Student: The target is a G domain-containing protein: MEKERKGTGRSIKLIEKSGDILISIIGIENSGKSYFLRKFTNANVEVSEIPFSTQEPAIGTIFYNGVYYQFVEIPSTFKRVYRTILSSSDFYILILDTRKDLKEQIDRVNDFCRGIVEFSLDEGNRNYLIIYNKYDDFKDTKIEELLEKIIENKDLIRVFPWNSNHAVILKKGSKIKDFIEKANKKLMEAFKYAKVTRNQKVLKAGLEFELSDLDIVEIKTKF
The starting binder is a nanobody, numbered sequentially along its chain: QVQLQESGGGLVQAGGSLRLSCAASGTSIKYQQMGWYRQAPGKQREWVAGINSAGNAIYADFVKGRFTISRDNAKNTVFLQMNSLKPEDTAVYYCNRPFGPNTQTNDPWGKGTQVTVSS

Modelled complex:
Amino acid sequence: MEKERKGTGRSIKLIEKSGDILISIIGIENSGKSYFLRKFTNANVEVSEIPFSTQEPAIGTIFYNGVYYQFVEIPSTFKRVYRTILSSSDFYILILDTRKDLKEQIDRVNDFCRGIVEFSLDEGNRNYLIIYNKYDDFKDTKIEELLEKIIENKDLIRVFPWNSNHAVILKKGSKIKDFIEKANKKLMEAFKYAKVTRNQKVLKAGLEFELSDLDIVEIKTKF
Amino acid sequence: QVQLQESGGGLVQAGGSLRLSCAASGTSIKYQQMGWYRQAPGKQREWVAGINSAGNAIYADFVKGRFTISRDNAKNTVFLQMNSLKPEDTAVYYCNRPFGPNTQTNDPWGKGTQVTVSS
């Protein structure tokens, strides 16, 4: 829900996190952010004929291997209010225009992102990836591999309820109790045991059982 | 656009076996969750088995160890090995990308493959 205020109210719409993982797409004017969003996500950008005028953040979503990834394009005007989106993001993608000076682009982006994320050509970081726009329709970008890298870089696991294709996202090292708290905490007081399917075997597990990526879990209750 | 083509059905006597195949085109199934469903005449479509991208499989209670779901990502294909078939297994069998009993999908259903088990 969004509400417009006068006087002390906000002039820019807040981005509500509706996915499992929030990703900011950052880059200078005409770096290819909107094209990337349209190519790889379900983004519905009304200004498809206006390639240079993104005036507010655009949103695109991918559902992939149990996870909803929400991508937010940060307008290249780099207004200060957009930093609230950066602060809320779980991961960052920097798109660089290979026809322009790369260091100048990074310096501009890093100035805007100061205190939140710092991009470097020389050092990897678990919080971001850099994509080079070579004006070849991003032909070398394999979106599935990028999404799997995000999960790996953030030390996440995807634990599936037995009756759903939507995973519960947990930190690596999480246990059945953490799954219940996130998925349906009401089941905690009625918990009897869990059936965990892993490596094609079904295991009987208690609340302290450590989960692994892509486990399937069915919580059995006293009911 | 994803297309799924089921095959391997047929007529078999009770106690027999069949192996169903689900060939995917238009996308790689490597990172996909996949399920088998069935629909007998006059009944609703029901979930049979599911397999996630790690190869972890779950089965409807009525399977009772008689069926095995598997995947071959190199062939972009999912299989359902059906053993000890019973007349009540008679149905059209479908594959799709949901893999659990209550999973919804916007993907279209294929034509399916008919399995008929005679007594």

Tutor: Every structure and binding effect we discuss is computed rather than measured.

Student: Are the binder mutations Ile58Thr and Phe99Met bad news for binding?

Tutor: No, they are predicted to be very good news, and this candidate becomes the current lead. In CDR2, Thr58 keeps isoleucine's contacts with target Trp162 and Ile216, adds Phe160, and hydrogen-bonds to the target's Ser164 backbone, as isoleucine's side chain cannot. In CDR3, Met99 gives up phenylalanine's packing against target Phe160, Asn165 and Ile216 and only grazes Phe63. The binder also shifts, bringing its Trp47 against target Asn163. The new bond plausibly helps, but neither mutation can take sole credit.

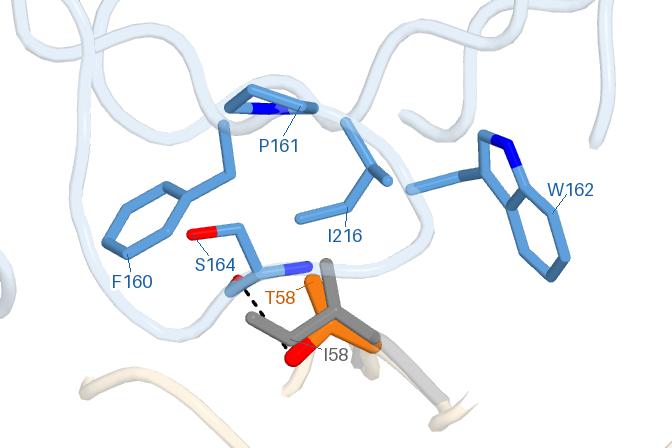
Ile58Thr, with the old side chain gray, the new one orange, and target Phe160, Trp162, Ser164 and Ile216 blue. These views use one predicted model apiece and draw its polar contacts as dashes; the text goes by what most predictions agree on, which may be fewer bonds.

Student: What do Asn56Phe and Asn102Leu do to the strength of the complex?

Tutor: They are predicted to weaken it greatly, leaving no reliable binding arrangement. In the current lead, Asn56 hydrogen-bonds to the target backbone at Asn199, Gln200 and Leu214, which a phenyl ring cannot do. Binder Asn102 has no stable contact, so position 56 is the likelier cause.

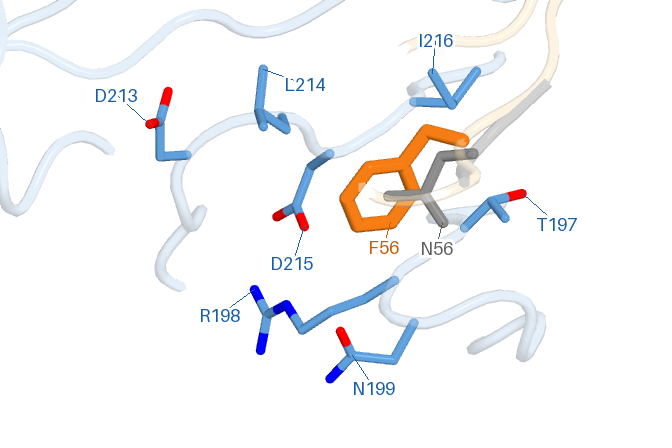
Asn56Phe, overlaid on the earlier pose, near target Thr197, Asn199, Leu214 and Ile216.

Student: Which direction does binding move with Asn56Trp and Pro98Gly?

Tutor: Sharply downward in the prediction, with no dependable placement of the binder. Bulky tryptophan probably cannot reproduce asparagine's backbone bonds. Glycine meanwhile removes the proline ring that rests on target Phe63 and may loosen CDR3. Either could be responsible.

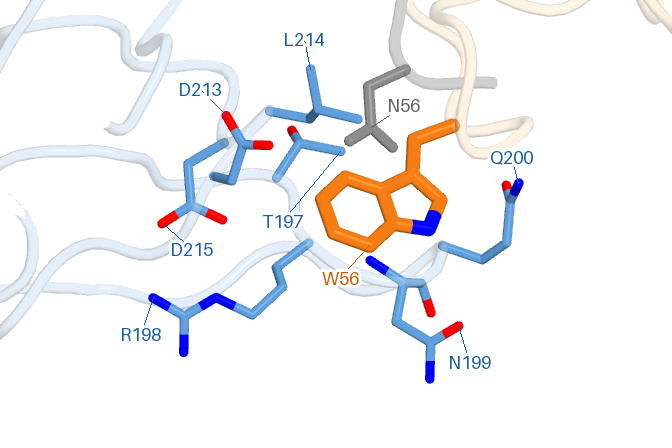
Asn56Trp near target Asn199, Gln200 and Leu214.

Student: Is Pro98Gly with Met99Phe bad news for binding?

Tutor: Yes, predicted binding is far worse. Both positions leave target Phe63 and merely brush Asn165. The binder shifts, losing its Gln32 bond to target Glu144, its Gln33 bond to the target's Gly66 backbone, and its Trp47 contact with target Asn163. Packing gained by binder Tyr31 and Asn56 apparently does not compensate.

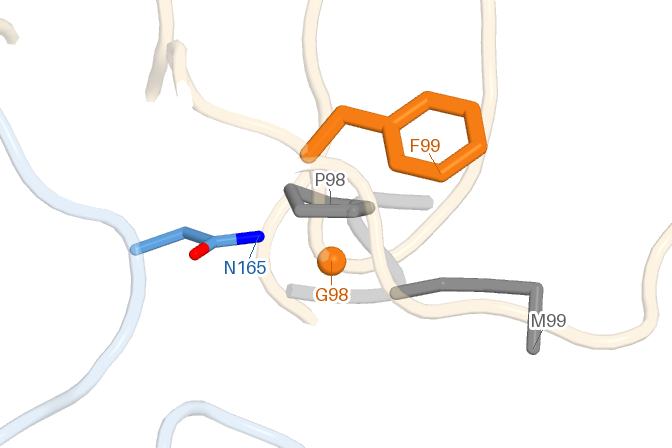
Pro98Gly and Met99Phe near target Asn165, with the old binder overlaid on the new pose.

Student: How do Tyr31Met and Gly100Pro affect the strength of the complex?

Tutor: The modelled complex is much weaker, and its geometry is uncertain. Binder Tyr31, in CDR1, bonds to target Tyr64 through its backbone, which methionine could also do. Binder Gly100 lies lightly against target Phe63 and Asn165, and proline might force an unsuitable bend there, though the two effects cannot be separated.

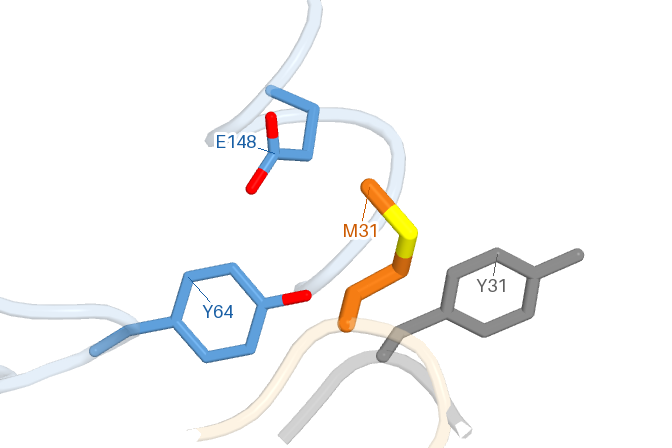
Tyr31Met near target Tyr64 and Glu148.

Student: Which way does binding go with Asn52Trp and Tyr59Thr?

Tutor: Steeply down, by prediction, and no convincing pose emerges. Binder Asn52 fits against target Phe160 and Leu214 and bonds to the latter's backbone, so tryptophan may be too large for that spot. Binder Tyr59 pairs backbone to backbone with target Trp162, a bond threonine could in principle keep.

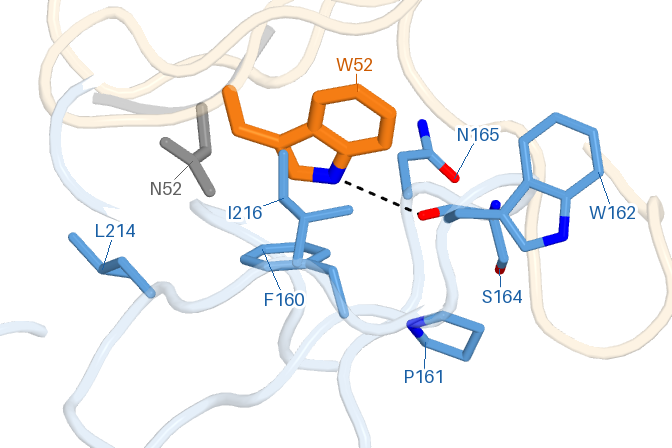
Asn52Trp near target Phe160, Trp162, Leu214 and Ile216.

Student: Are Tyr31Trp and Asn102Asp bad news for the binder?

Tutor: Yes, expected binding falls a long way. Where tyrosine offers a backbone bond, Trp31 spreads over target Tyr64, Glu144, Glu145 and Glu148. Position 102 goes from no lasting contact to skimming target Asn165. These contacts do not explain the loss, but they show that touching more of the target need not help.

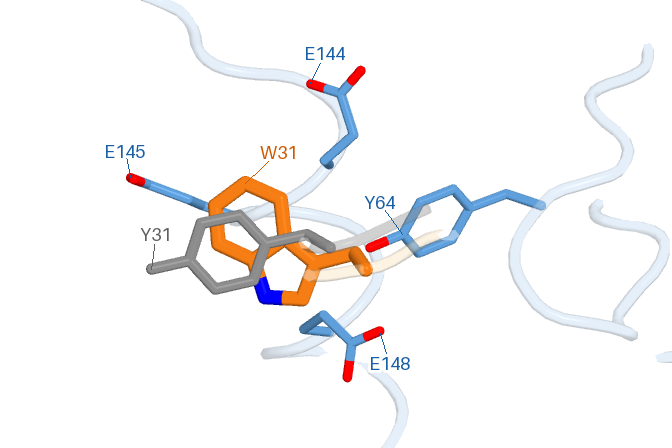
Tyr31Trp near target Tyr64, Glu144, Glu145 and Glu148.

Student: What happens to the strength of the complex with Thr58Leu and Met99Phe?

Tutor: Its computed strength drops greatly. Leucine has no hydroxyl to bond with the target's Ser164 backbone, and threonine's broad packing shrinks to a glancing contact with target Trp162. Phe99 reaches target Ile216, but binder Trp47, Asn52 and Pro101 each lose a contact. Hydrophobic bulk seems a poor substitute for threonine's fit.

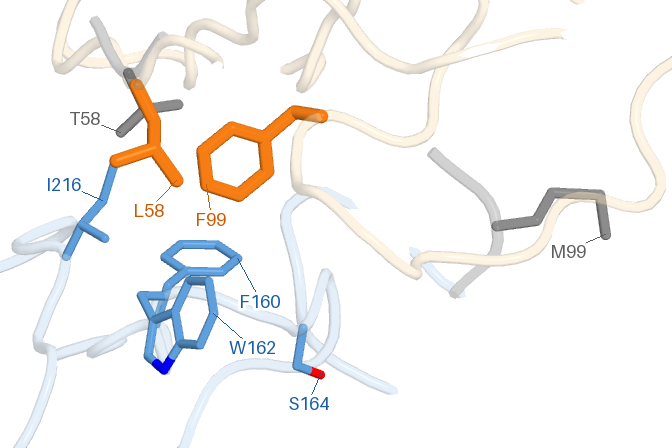
Thr58Leu and Met99Phe near target Phe160, Trp162, Ser164 and Ile216, with the old binder overlaid on the new pose.

Student: Where does binding move with Tyr31Arg and Ala54Tyr?

Tutor: Far downward, the prediction says. Arg31 loses the backbone bond to target Tyr64 and hardly reaches that residue or Asn65. Tyr54 rests on target Leu214, as alanine already does. The binder shifts, perhaps to accommodate the new side chains, and loses bonds from its Gln32 to target Glu144 and from its Ser53 backbone to target Asn65.

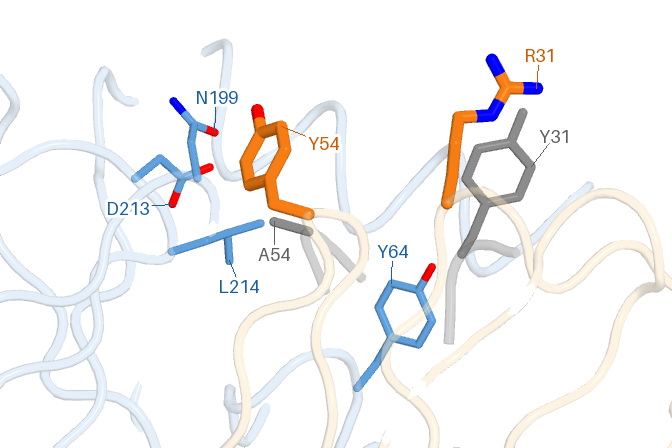
Tyr31Arg and Ala54Tyr near target Tyr64, Asn199, Asp213 and Leu214.

Student: Do Ser53Asn and Thr58Ser spell bad news for binding?

Tutor: Yes, predicted binding is much poorer, with no trustworthy pose. Binder Ser53 bonds to target Asn65 through both backbone and side chain, and the longer asparagine may upset that geometry. Ser58 keeps a hydroxyl but lacks threonine's methyl group, which may support packing around target Trp162 and Ile216.

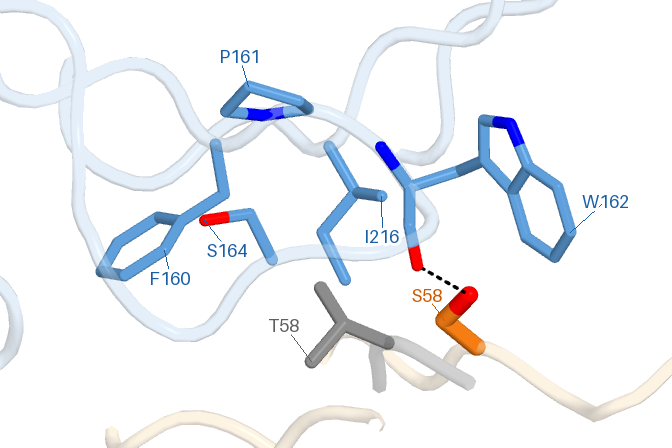
Thr58Ser near target Phe160, Trp162, Ser164 and Ile216.

Student: What do Asn56Gln and Gly100Leu do to the complex's strength?

Tutor: They weaken it severely in the prediction, and the binder has no clear placement. Glutamine keeps the amide, but its extra carbon may misalign the bonds to target Asn199, Gln200 and Leu214. Leucine could also crowd target Phe63 and Asn165, which glycine just reaches.

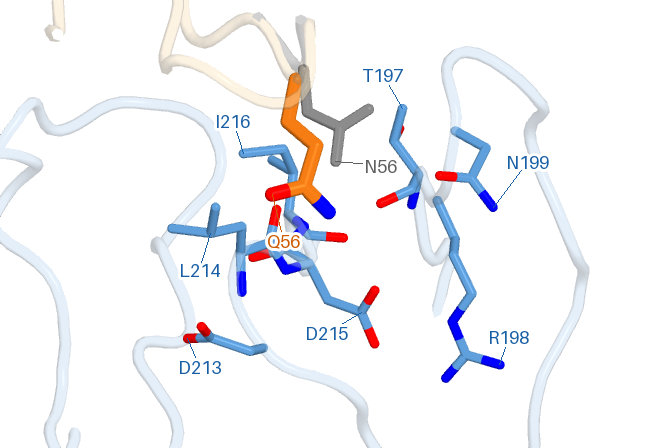
Asn56Gln, overlaid on the earlier pose, near target Thr197, Asn199, Leu214 and Ile216.

Student: Which direction does binding take with Tyr31Pro and Pro98Asp?

Tutor: Upward, by prediction, so this candidate becomes the current lead, retaining Thr58 and Met99. The backbone bond from binder position 31 moves from target Tyr64 to Asn65. Asp98 trades proline's contact with target Phe63 for packing and a hydrogen bond with Asn165, whose amide suits a carboxylate. Binder Gln32 loses its bond to target Glu144 but settles on Tyr64, while binder Gln33 exchanges target Gly66 for Asn65 and Phe160. The gain could come from either loop.

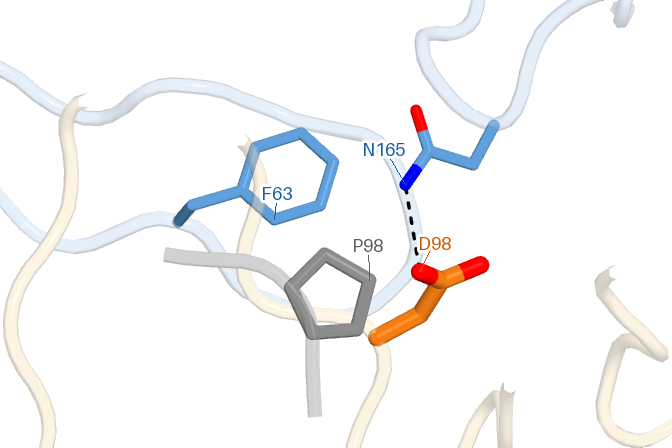
Pro98Asp near target Phe63 and Asn165.

Student: Are Ala57Val and Tyr59Phe bad news for binding?

Tutor: No, neither good nor bad: predicted binding is about the same, and the current lead stays. Val57, like alanine, only grazes target Ile216. Phe59 keeps the backbone bond to target Trp162, suggesting that tyrosine's hydroxyl is dispensable. Binder Asp98 loses its contacts with target Asn165, so those may not be essential either.

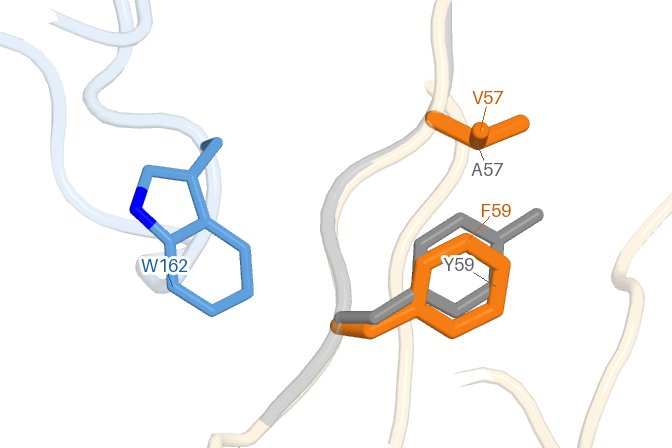
Ala57Val and Tyr59Phe near target Trp162.

Student: How does the strength of the complex respond to Ala57Met and Thr58Val?

Tutor: It is predicted to fall sharply. Position 57 swaps a light touch on target Ile216 for packing against Gln200, but Val58 holds no lasting contact with the target. Valine has nearly threonine's shape without its hydroxyl, which points to the lost bond with the target's Ser164 backbone, although methionine may share the blame.

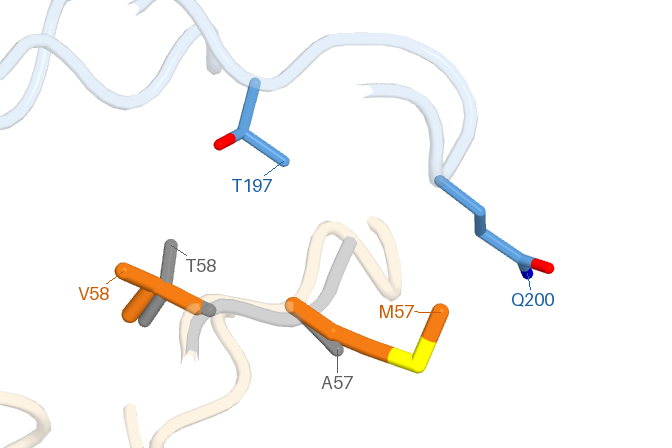
Ala57Met and Thr58Val near target Thr197 and Gln200, with the old binder overlaid on the new pose.

Student: Which way does binding move with Gln33Lys and Tyr59Leu?

Tutor: Far downward in the prediction. Lys33 keeps glutamine's contacts with target Asn65 and Phe160 but loses its bond to the target's Asn165 backbone. Leu59 preserves the backbone pairing with target Trp162. The missing amide or the missing aromatic ring may matter, and a new salt bridge from binder Lys64 to target Glu218 does not make up the difference.

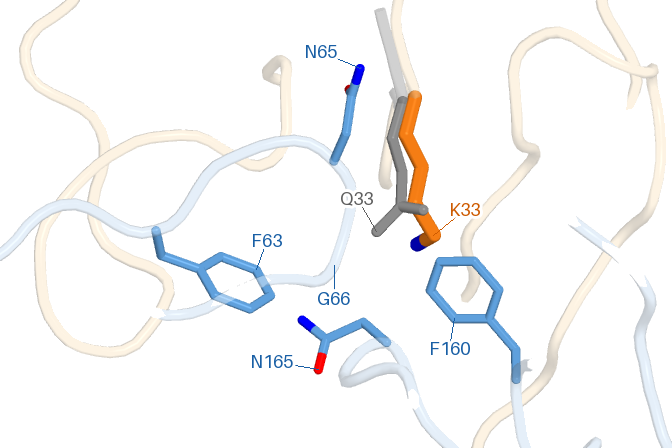
Gln33Lys near target Asn65, Phe160 and Asn165.

Student: Which candidate is best overall?

Tutor: The one carrying Tyr31Pro, Ile58Thr, Pro98Asp and Phe99Met, with a confidently modelled interface and far better predicted binding than the start: QVQLQESGGGLVQAGGSLRLSCAASGTSIKPQQMGWYRQAPGKQREWVAGINSAGNATYADFVKGRFTISRDNAKNTVFLQMNSLKPEDTAVYYCNRDMGPNTQTNDPWGKGTQVTVSS

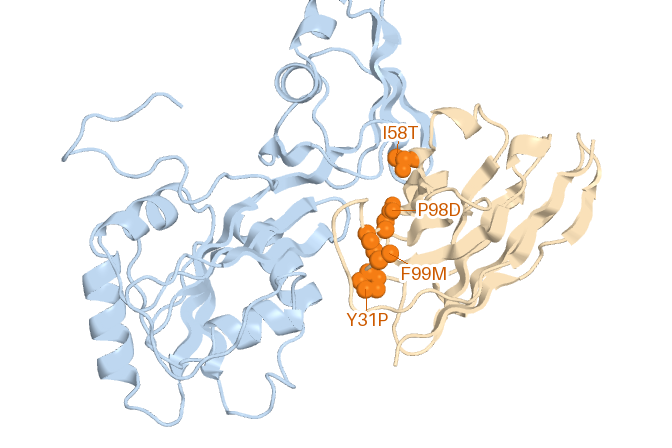
The whole final complex, with the target pale blue, the binder pale orange, and side chains that differ from the start as orange spheres.

Student: What does this target want from a binder?

Tutor: The predictions favor compact polar side chains in CDR2 that bond to the target's backbone while resting against its hydrophobic residues. Binder Asn52 bonds to target Leu214, and binder Asn56 to target Asn199, Gln200 and Leu214. Binder Thr58 seems to need both its hydroxyl, for target Ser164, and its branched shape, for target Trp162 and Ile216. Binder position 59 bonds through its backbone and accepts tyrosine or phenylalanine.

Around that core, they favor binder Pro31 and Gln33 against target Asn65, together with Asp98 beside target Asn165. Binder Trp47 and Asp61 add framework contacts at target Asn163, and binder Arg97 forms a salt bridge with target Glu144.

They disfavor candidates that enlarge binder positions 52, 53, 54 or 56, replace Thr58 or Gly100, put lysine at 33 or glycine at 98, or restore phenylalanine at 99. Because the mutations come in pairs, each warning is an inference, but overall the predictions favor well-placed hydrogen bonds to the target's backbone over added bulk.